Side-chain replacements in an antibody Fv against a DUF5817 protein

The target, a DUF5817 domain-containing protein from Nitrososphaerota, or possibly one domain of it: MGRLYRIVRCSSCGNLQITSARKRFRCVRCGAVQDVSSVKPLYATEDSRRARMVLAELKSRGRISGFRKPAGMKRG

The starting binder, an antibody Fv of 233 residues: VH: EVQLVQSGAEVKKPGESLKISCKGSGYTLTVSSIGWVRQMPGKGLEWMGIINPELGYTRYSPSFQGQVTISADKSITTAYLQWSSLKASDTAMYYCARLDFDPEHLEILLWGQGTLVTVSS VL: DIVMTQTPLSSPVTLGQPASISCRSSQSLLTSDGTNIFSWLQQRPGQPPRLLIYEGSNRASGVPDRFSGSGAGTDFTLKISRVEAEDVGVYYCMQDFYGTWTFGGGTKVEIK

Computed backbone of the complex, before any changes:
Amino acid sequence: MGRLYRIVRCSSCGNLQITSARKRFRCVRCGAVQDVSSVKPLYATEDSRRARMVLAELKSRGRISGFRKPAGMKRG
Amino acid sequence: EVQLVQSGAEVKKPGESLKISCKGSGYTLTVSSIGWVRQMPGKGLEWMGIINPELGYTRYSPSFQGQVTISADKSITTAYLQWSSLKASDTAMYYCARLDFDPEHLEILLWGQGTLVTVSS
Amino acid sequence: DIVMTQTPLSSPVTLGQPASISCRSSQSLLTSDGTNIFSWLQQRPGQPPRLLIYEGSNRASGVPDRFSGSGAGTDFTLKISRVEAEDVGVYYCMQDFYGTWTFGGGTKVEIK
């Protein structure tokens, strides 16, 4: 009944973000559009505060993983 | 209604630096990005790159990577396009465009009025 | 890299007659739920581009119903049912599905 928040990984650039969209999301880092159904969420909850906490934790640990930044992408 | 206002026309000499601006206003629902587009005299539209002003993430077209710097100041909702050393071949109209994406999958693409940059000896 | 190919390059038309513009993408722009992430833009002489059609077939706010978009995936068509003087300009197709932006080469519509 409540809104479902998913943590998803962009298949194009590896960025993690929260989406509550049912069909599609646009990556906040690289702009690529992806179907929600085509990704396996890393975490899902109906609690938006919980989603933000888990996202922050995953982003701190994600710097150890092997995913790559595309050339030309920068954090300002 | 969302509006994009660009800085005024520029007349420059080769080798000079330049920073032009694109100031946005209005409401964004989920994702908002500012793209920069070059239009050389009598030619078509060329994508230069894109920035998420809220988060600072940038992406460049391969043709423009290393040739310009795209940046933003989120406190005033402004994106910038910058050259360290202008060339005569940089003479063009430069547009910014704002792409908004929301959960209803309604995209709004708005264009700035353009900034004419003339680089001549 | 995505290539967007527009035809024709120039479309001189008689006032009140139809015009048709095609755009072909080297890669599909269709989502799995059937939405095309594809746009048509109009640029009148001396003006910035403006959005005409989004998601392949939806008219943007303020766009007259003589403009229609059709197609899916890789092949898209813009039609103007009865060309008016204010329709003179260059029309571009555009994709932003893959995070990059790609424009077609443009089609100049002019009154002959």
């Amino acid at each position: 009944m409540g809104r479902l928040y998913r943590i998803v990984r962009c298949s194009s650039c590896g960025n993690l973000q929260i989406t509550s969209a049912r069909k599609r999301f646009r990556c906040v880092r690289c702009g690529a559009v992806q179907d929600v159904s085509s990704v396996k969420p890393l975490y899902a909850t109906e609690d938006s505060r919980r989603a933000r906490m888990v996202l922050a934790e995953l982003k701190s640990r994600g710097r150890i993983s092997g995913f790559r930044k595309p050339a030309g992408m920068k954090r300002g | 209604e969302v509006q994009l206002v660009q800085s005024g026309a520029e007349v420059k000499k080769p080798g000079e630096s330049l920073k032009i601006s694109c100031k946005g206003s209005g409401y964004t629902l989920t994702v908002s990005s500012i793209g920069w587009v070059r239009q050389m005299p009598g030619k078509g539209l060329e994508w230069m790159g894109i920035i998420n002003p809220e988060l600072g993430y940038t992406r460049y077209s391969p043709s423009f990577q290393g040739q310009v710097t795209i940046s933003a100041d989120k406190s005033i909702t402004t994106a910038y396009l910058q050259w360290s050393s202008l060339k005569a071949s940089d003479t063009a109209m430069y547009y910014c465009a704002r792409l908004d994406f929301d959960p209803e999958h309604l995209e709004i693409l708005l264009w700035g009025q353009g900034t004419l940059v003339t680089v001549s000896s | 890299d995505i290539v967007m190919t527009q035809t024709p390059l120039s479309s001189p038309v008689t006032l009140g007659q139809p015009a048709s513009i095609s755009c072909r993408s080297s890669q599909s722009l269709l989502t799995s739920d059937g939405t095309n992430i594809f746009s048509w833009l109009q640029q009148r002489p001396g003006q910035p581009p403006r959005l005409l059609i989004y998601e392949g077939s939806n008219r943007a706010s303020g766009v007259p119903d003589r403009f229609s978009g059709s197609g899916a995936g890789t092949d898209f068509t813009l039609k103007i049912s009865r060309v008016e003087a204010e329709d003179v300009g260059v029309y571009y197709c555009m994709q932003d599905f893959y995070g990059t932006w790609t424009f077609g080469g443009g089609t100049k519509v002019e009154i002959k």

The site runs from target R24 to D35. It offers positive charge at R24, R26 and R29, nonpolar surface at V28 and V33, and an acid at D35. Binder residues carry H: for the heavy chain or L: for the light chain, and target residues have no prefix. Numbering is sequential along each chain.

All contacts and outcomes here are computed from predicted structures of the interface; none is measured. Each variant is made from, and compared with, the best design so far, called the template.

1. Would L:D33R be expected to raise or lower binding relative to the starting design? Lower it sharply, most likely. In CDR-L1, L:D33 forms a salt bridge with R24, although it also lies near the like-charged D35. The arginine variant has no reliable predicted pose. Facing R24 with a positive charge probably costs more than any attraction to D35 repays. The starting design remains the template.

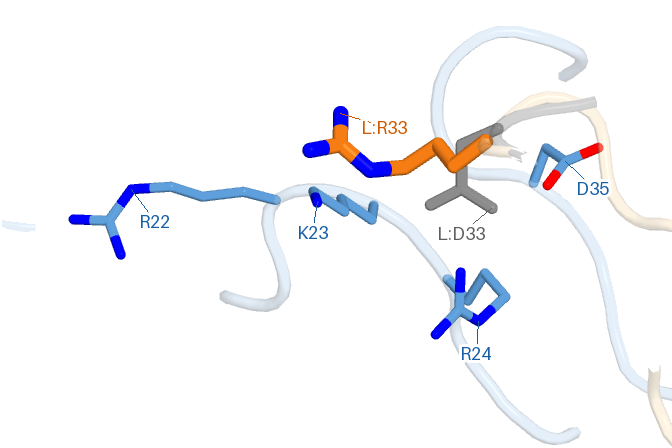
L:D33R laid onto the template's pose, with the old side chain gray, the new one orange, and target R22, K23, R24 and D35 blue. Each close-up shows one of several predicted models, with close polar atoms joined by dashes; only those that persist from model to model count as bonds in the text.

2. Does H:G56S make binding tighter, looser or the same? Looser, by prediction. H:G56 in CDR-H2 has no consistent contact with the target, and the serine variant cannot be placed with confidence, so contacts do not explain the loss. The loop may need a backbone shape that glycine adopts more easily. Glycine stays.

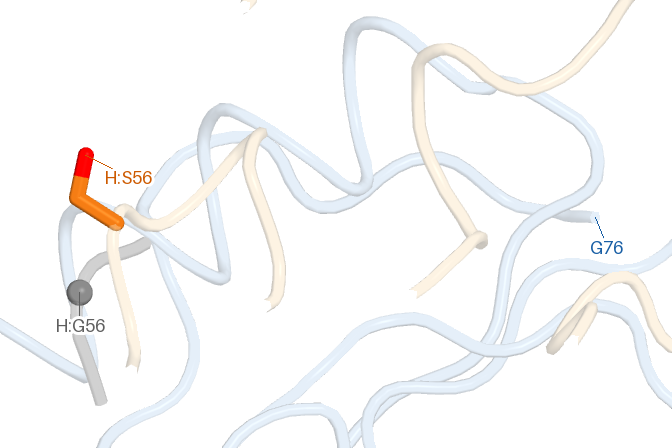
H:G56S, shown with target G76.

3. What is the expected outcome of H:R59T? Binding is likely comparable to the template's. H:R59 in CDR-H2 hydrogen bonds to the backbone of C30, whereas the shorter threonine only grazes R29. H:F101 also stops resting against R24 and F25. These contacts apparently count for little in this pose, and the template is unchanged.

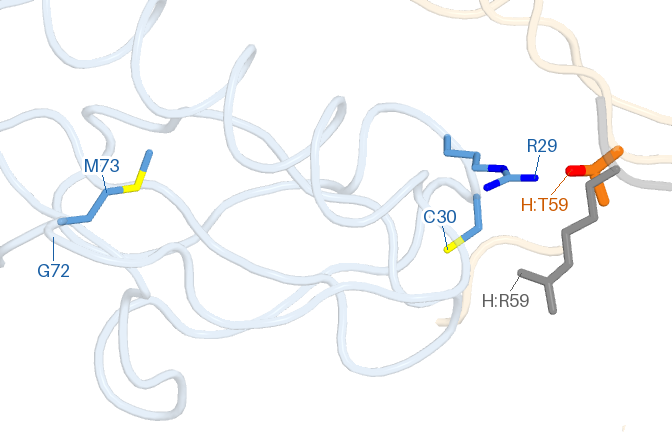
H:R59T, shown with target R29, C30, G72 and M73.

4. Should H:S33L raise or lower binding? Raise it, the prediction says. H:S33 in CDR-H1 makes no lasting contact, but leucine lies against C30, and the pose shifts. H:N52 gains a hydrogen bond to the R29 backbone, H:L55 meets R29, and H:Y57 meets C13. H:R59 loses its bond to C30, and H:F101 leaves R24 and F25. A nonpolar side chain plausibly suits the cysteine and helps seat the neighboring loop. This variant becomes the template.

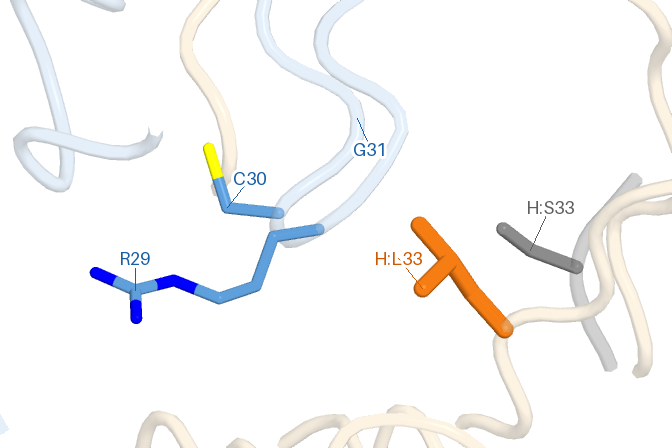
H:S33L, shown with target R29, C30 and G31.

5. With H:L55E and H:P103D together, is binding tighter, looser or the same? It is predicted to be tighter. In CDR-H2, H:E55 lies against R29 as leucine does, now with a complementary charge. In CDR-H3, where proline has no regular partner, H:D103 touches T19 and hydrogen bonds to it and to the S20 backbone. H:E104 gains a salt bridge with R3, H:L99 meets R26, and H:R59 trades a bond to the S12 backbone for contact with C30. Acids seem to suit this basic surface, though neither replacement can be credited alone. Both carry forward.

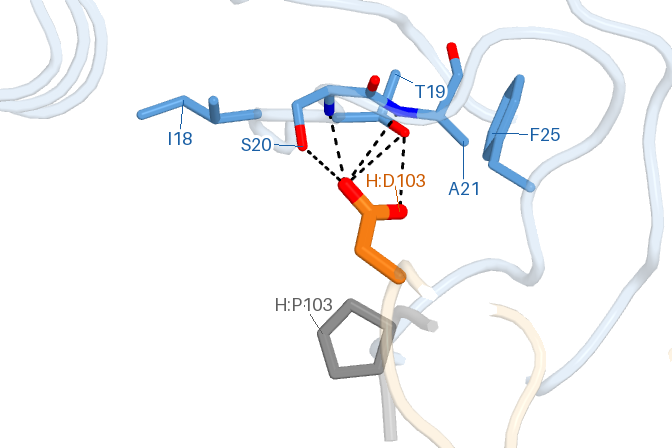
H:P103D, shown with target I18, T19, S20, A21 and F25.

6. How is H:Y57E expected to fare? Binding likely stays about level. The CDR-H2 tyrosine covers C13, R29 and C30, while glutamate keeps only R29 and forms a salt bridge with it. H:R59 and L:Y98 gain hydrogen bonds to S12, but H:N52 loses hold of R29 and H:F101 leaves C27. The new polar contacts may simply offset the lost ones. The template keeps tyrosine.

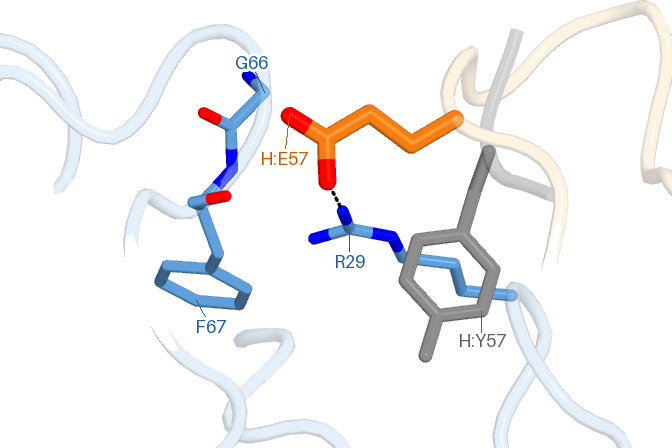
H:Y57E with target R29, G66 and F67, the template laid onto the variant's pose.

7. Would H:N52Y be expected to strengthen or weaken binding? Weaken it greatly, most likely. H:N52 in CDR-H2 hydrogen bonds to the backbone of V28 and R29 and nestles against R29. With tyrosine, no dependable pose emerges. A small amide can sit close to a target backbone, where a large ring probably has no room. Asparagine stays.

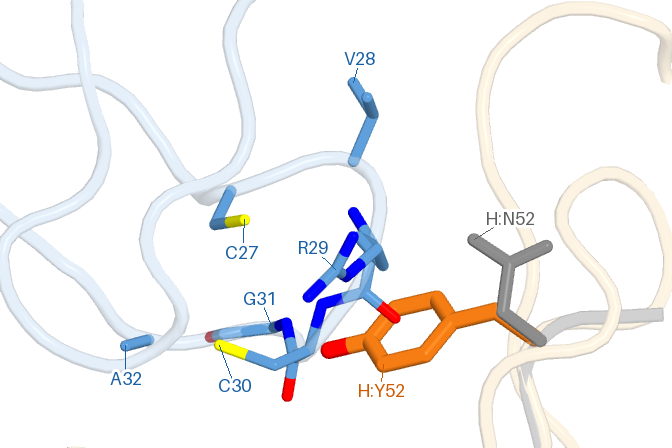
H:N52Y laid onto the template's pose, with target C27 through A32.

8. What is the verdict on H:Y57G with L:D96Y: tighter, looser or the same? Looser, as modelled. H:G57 hardly reaches R29 and gives up C13 and C30, and H:N52 also loses R29. In CDR-L3, L:Y96 keeps the backbone hydrogen bond to R26 and lies against it, but cannot form the aspartate's salt bridge. Either the missing ring or the missing charge could be responsible. Neither replacement is kept.

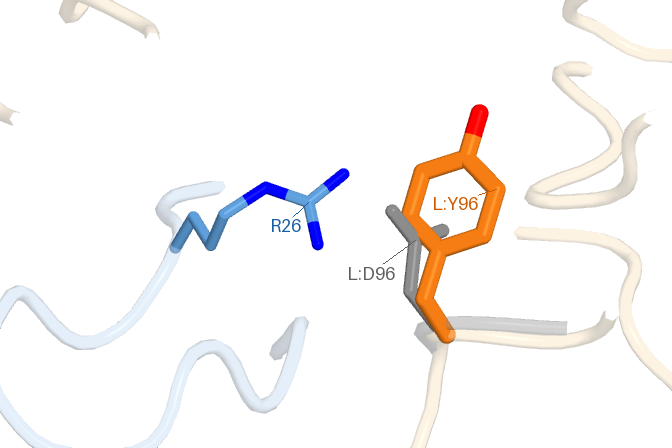
L:D96Y with target R26, the template laid onto the variant's pose.

9. What outcome is expected from H:Y57W with H:L99W? Binding is likely much impaired. H:W57 retains R29 but not the tyrosine's contacts with C13 and C30. H:W99 in CDR-H3 touches R26, as leucine does. H:I50 and H:R59 both lose C30, and H:N52 no longer lies against R29. The added bulk may pry the heavy chain off this loop, though the blame cannot be assigned to either tryptophan. The template stands.

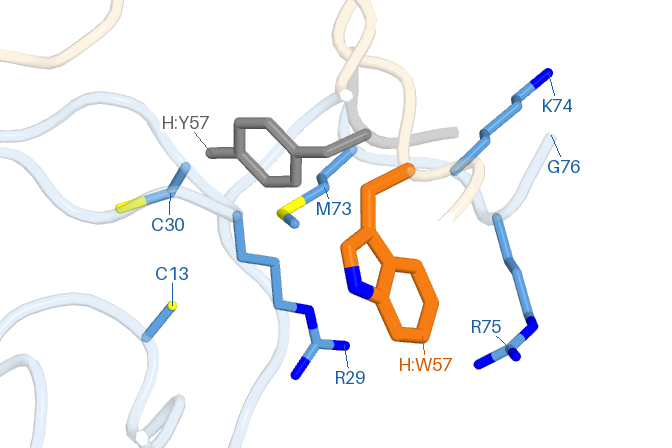
H:Y57W, shown with target C13, R29, C30 and M73 through G76.

10. Is H:V31Y expected to raise or lower binding? Raise it, most likely. Both side chains at this CDR-H1 position rest on V28, and the broader ring may cover that nonpolar residue better. Elsewhere, H:H105 gains contact with K23, while H:N52 loses its bond to the R29 backbone and H:D103 sits less closely against T19. These mixed changes explain the gain only in part. H:Y31 joins the template.

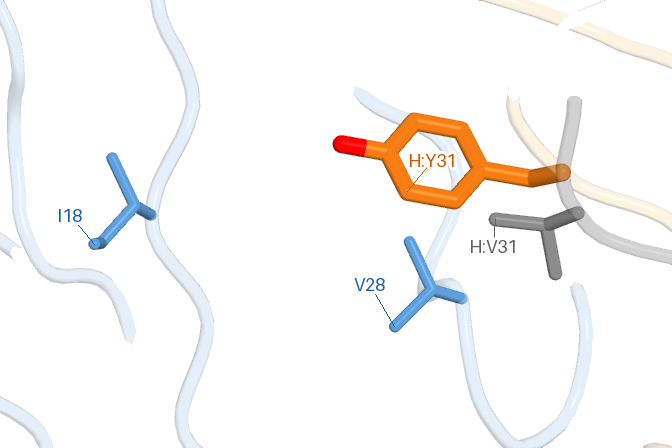
H:V31Y, shown with target I18 and V28.

11. Does H:L33S leave binding tighter, looser or the same? Far looser, by prediction. In this template H:L33 only brushes the stretch from C27 to G31, and serine has no stable contact. Yet the pose shifts: H:I50 loses C30 and H:N52 loses V28 and R29, while H:E55 and H:Y57 move onto V28 and H:Y57 bonds to N15. Together with variant 4, this suggests that leucine sets how the heavy chain sits, even when its own contacts are light. Leucine stays.

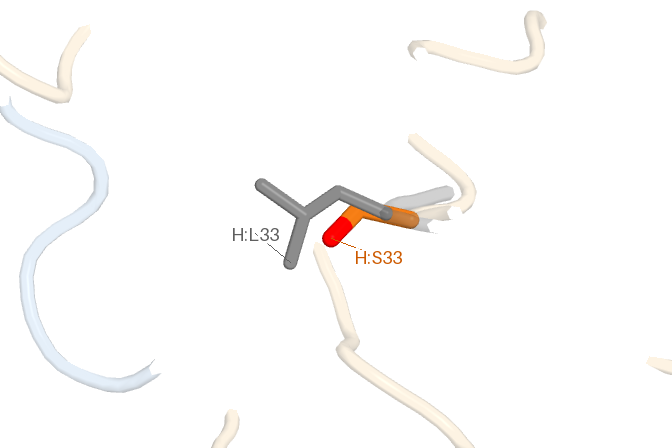
H:L33S, the template laid onto the variant's pose, with no target residue near enough to draw.

12. How should H:Y57R with L:F97W compare with the template? Predicted binding is much poorer. H:R57 gives up C30 and puts a positive charge beside R29, which also loses contact with H:E55. In CDR-L3, L:W97 preserves the phenylalanine's packing and backbone pairing with V33 and adds a hydrogen bond to that backbone. Charge repulsion is the more obvious suspect, but the pair does not isolate it. Both replacements are dropped.

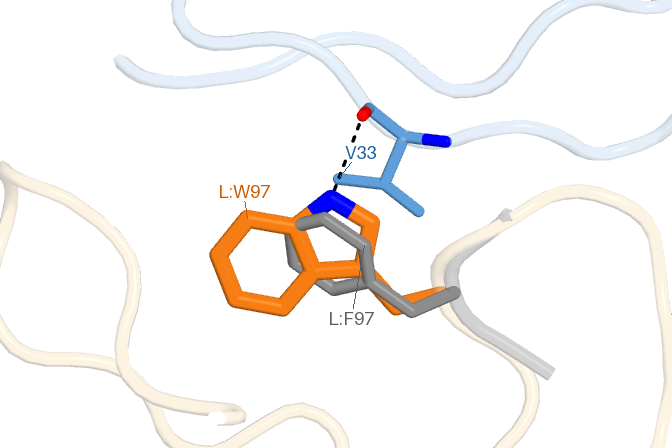
L:F97W, shown with target V33.

13. Would H:Y57F with L:D96E be expected to raise or lower binding? Lower it, most likely. H:F57 keeps R29 and C30 and adds C13, while L:E96 keeps both the salt bridge and the backbone hydrogen bond to R26. These direct contacts do not explain the decline. Despite some gains elsewhere, H:I50 loses C30, H:L99 loses R26 and H:D103 loses its bond to T19, so even conservative replacements may disturb the wider fit. The template is unchanged.

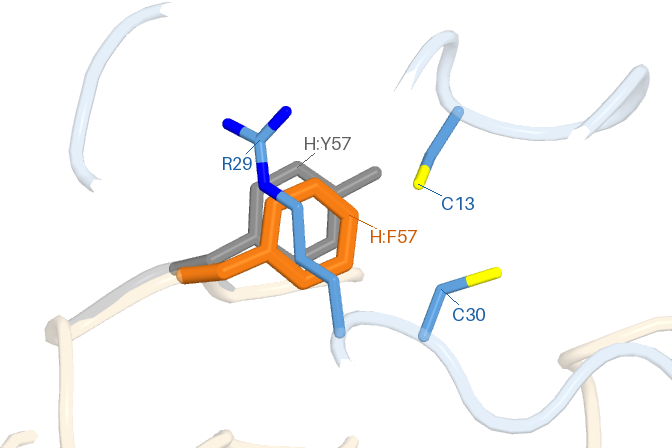
H:Y57F with target C13, R29 and C30, the template laid onto the variant's pose.

14. Is binding tighter, looser or the same with L:G99A? Much looser, as computed. L:G99 in CDR-L3 skims C30, G31 and A32, and alanine presses against C30. H:N52 regains its bond to the R29 backbone, but H:R59 loses C30, H:D103 loses A21 and H:H105 loses K23. The extra methyl group may act as a wedge, or the loop may need glycine's backbone freedom. Glycine is retained.

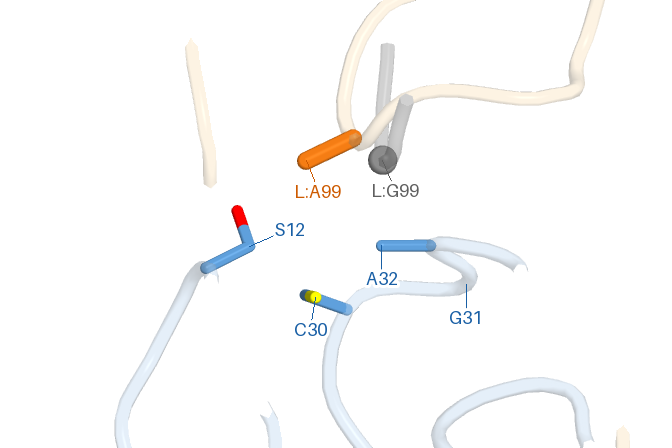
L:G99A, shown with target S12, C30, G31 and A32.

15. What is the expected result of H:D103R with L:F97P? Binding is likely severely impaired. H:D103 hydrogen bonds to T19 and S20 and touches A21. Arginine merely lies against S20 and brings its charge near R3, whose salt bridge with H:E104 disappears. L:P97 keeps the backbone pairing with V33 but loses the ring's packing there. Repulsion and lost nonpolar contact could both contribute, and neither replacement carries forward.

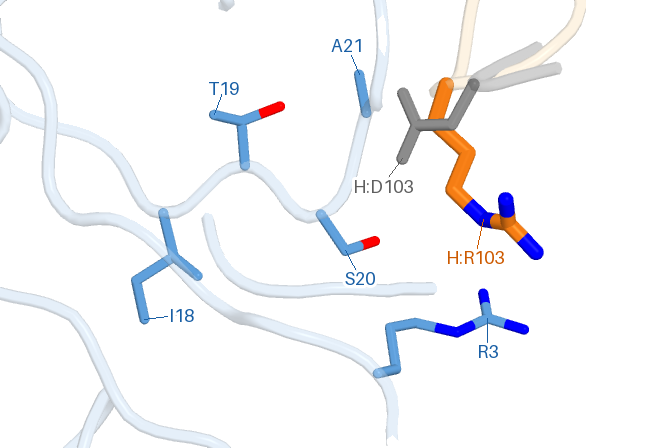
H:D103R, shown with target R3, I18, T19, S20 and A21.

16. Should H:D103N with H:L109F raise or lower binding? Lower it greatly, according to the prediction. H:N103 leaves T19, S20 and A21 and pairs its backbone with that of R26. The salt bridge from H:E104 to R3 goes, as does the contact of H:L99 with R26. Neither H:L109 nor H:F109 consistently touches the target. CDR-H3 appears to rearrange, whether from the lost charge, the added bulk at its base, or both. The template stands.

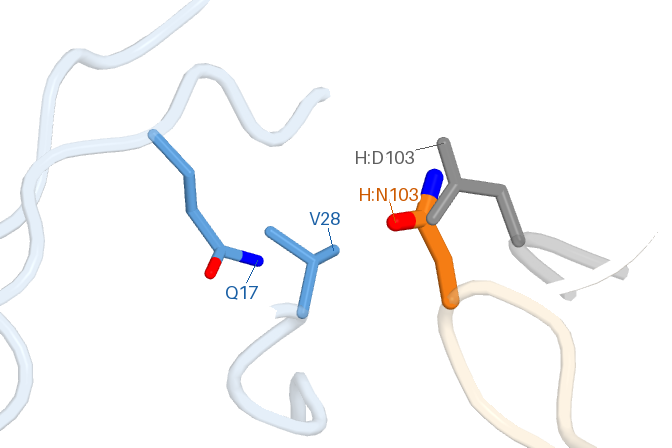
H:D103N with target Q17 and V28, the template laid onto the variant's pose.

The best design overall is variant 10, which carries H:V31Y, H:S33L, H:L55E and H:P103D. It is predicted to bind far better than the starting design, and its interface is modelled with confidence.

Its sequence: VH: EVQLVQSGAEVKKPGESLKISCKGSGYTLTYSLIGWVRQMPGKGLEWMGIINPEEGYTRYSPSFQGQVTISADKSITTAYLQWSSLKASDTAMYYCARLDFDDEHLEILLWGQGTLVTVSS VL: DIVMTQTPLSSPVTLGQPASISCRSSQSLLTSDGTNIFSWLQQRPGQPPRLLIYEGSNRASGVPDRFSGSGAGTDFTLKISRVEAEDVGVYYCMQDFYGTWTFGGGTKVEIK

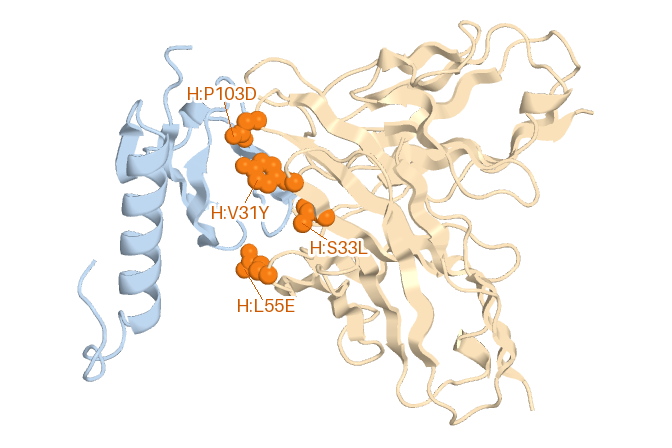
The whole final complex, with the target pale blue, the binder pale orange, and side chains that differ from the start as orange spheres.

The predictions favor a binder that meets this target's arginines with acids. L:D33 and L:E55 pair with R24, L:D96 and H:E107 with R26, and H:E104 with R3. H:E55 lies against R29 and H:D103 hydrogen bonds to T19 and S20, although their benefit is seen only as a pair.

They also favor nonpolar cover of the right size: H:Y31 and H:F101 on V28, L:I37 and L:F97 on V33, H:I50 on C30, and leucine at H:33, which appears to steady the pose. Small residues are preferred at H:N52, which bonds to the target backbone, and at H:G56 and L:G99. There is some latitude in CDR-H2, where earlier templates tolerate threonine at H:59 or glutamate at H:57.

The predictions argue against enlarging those small residues, shrinking H:L33 to serine, or facing R24 with a positive charge. On the less certain evidence of paired replacements, they also discourage arginine near R3 or R29, tryptophans at H:57 and H:99 together, and giving up the aspartates at H:103 and L:96.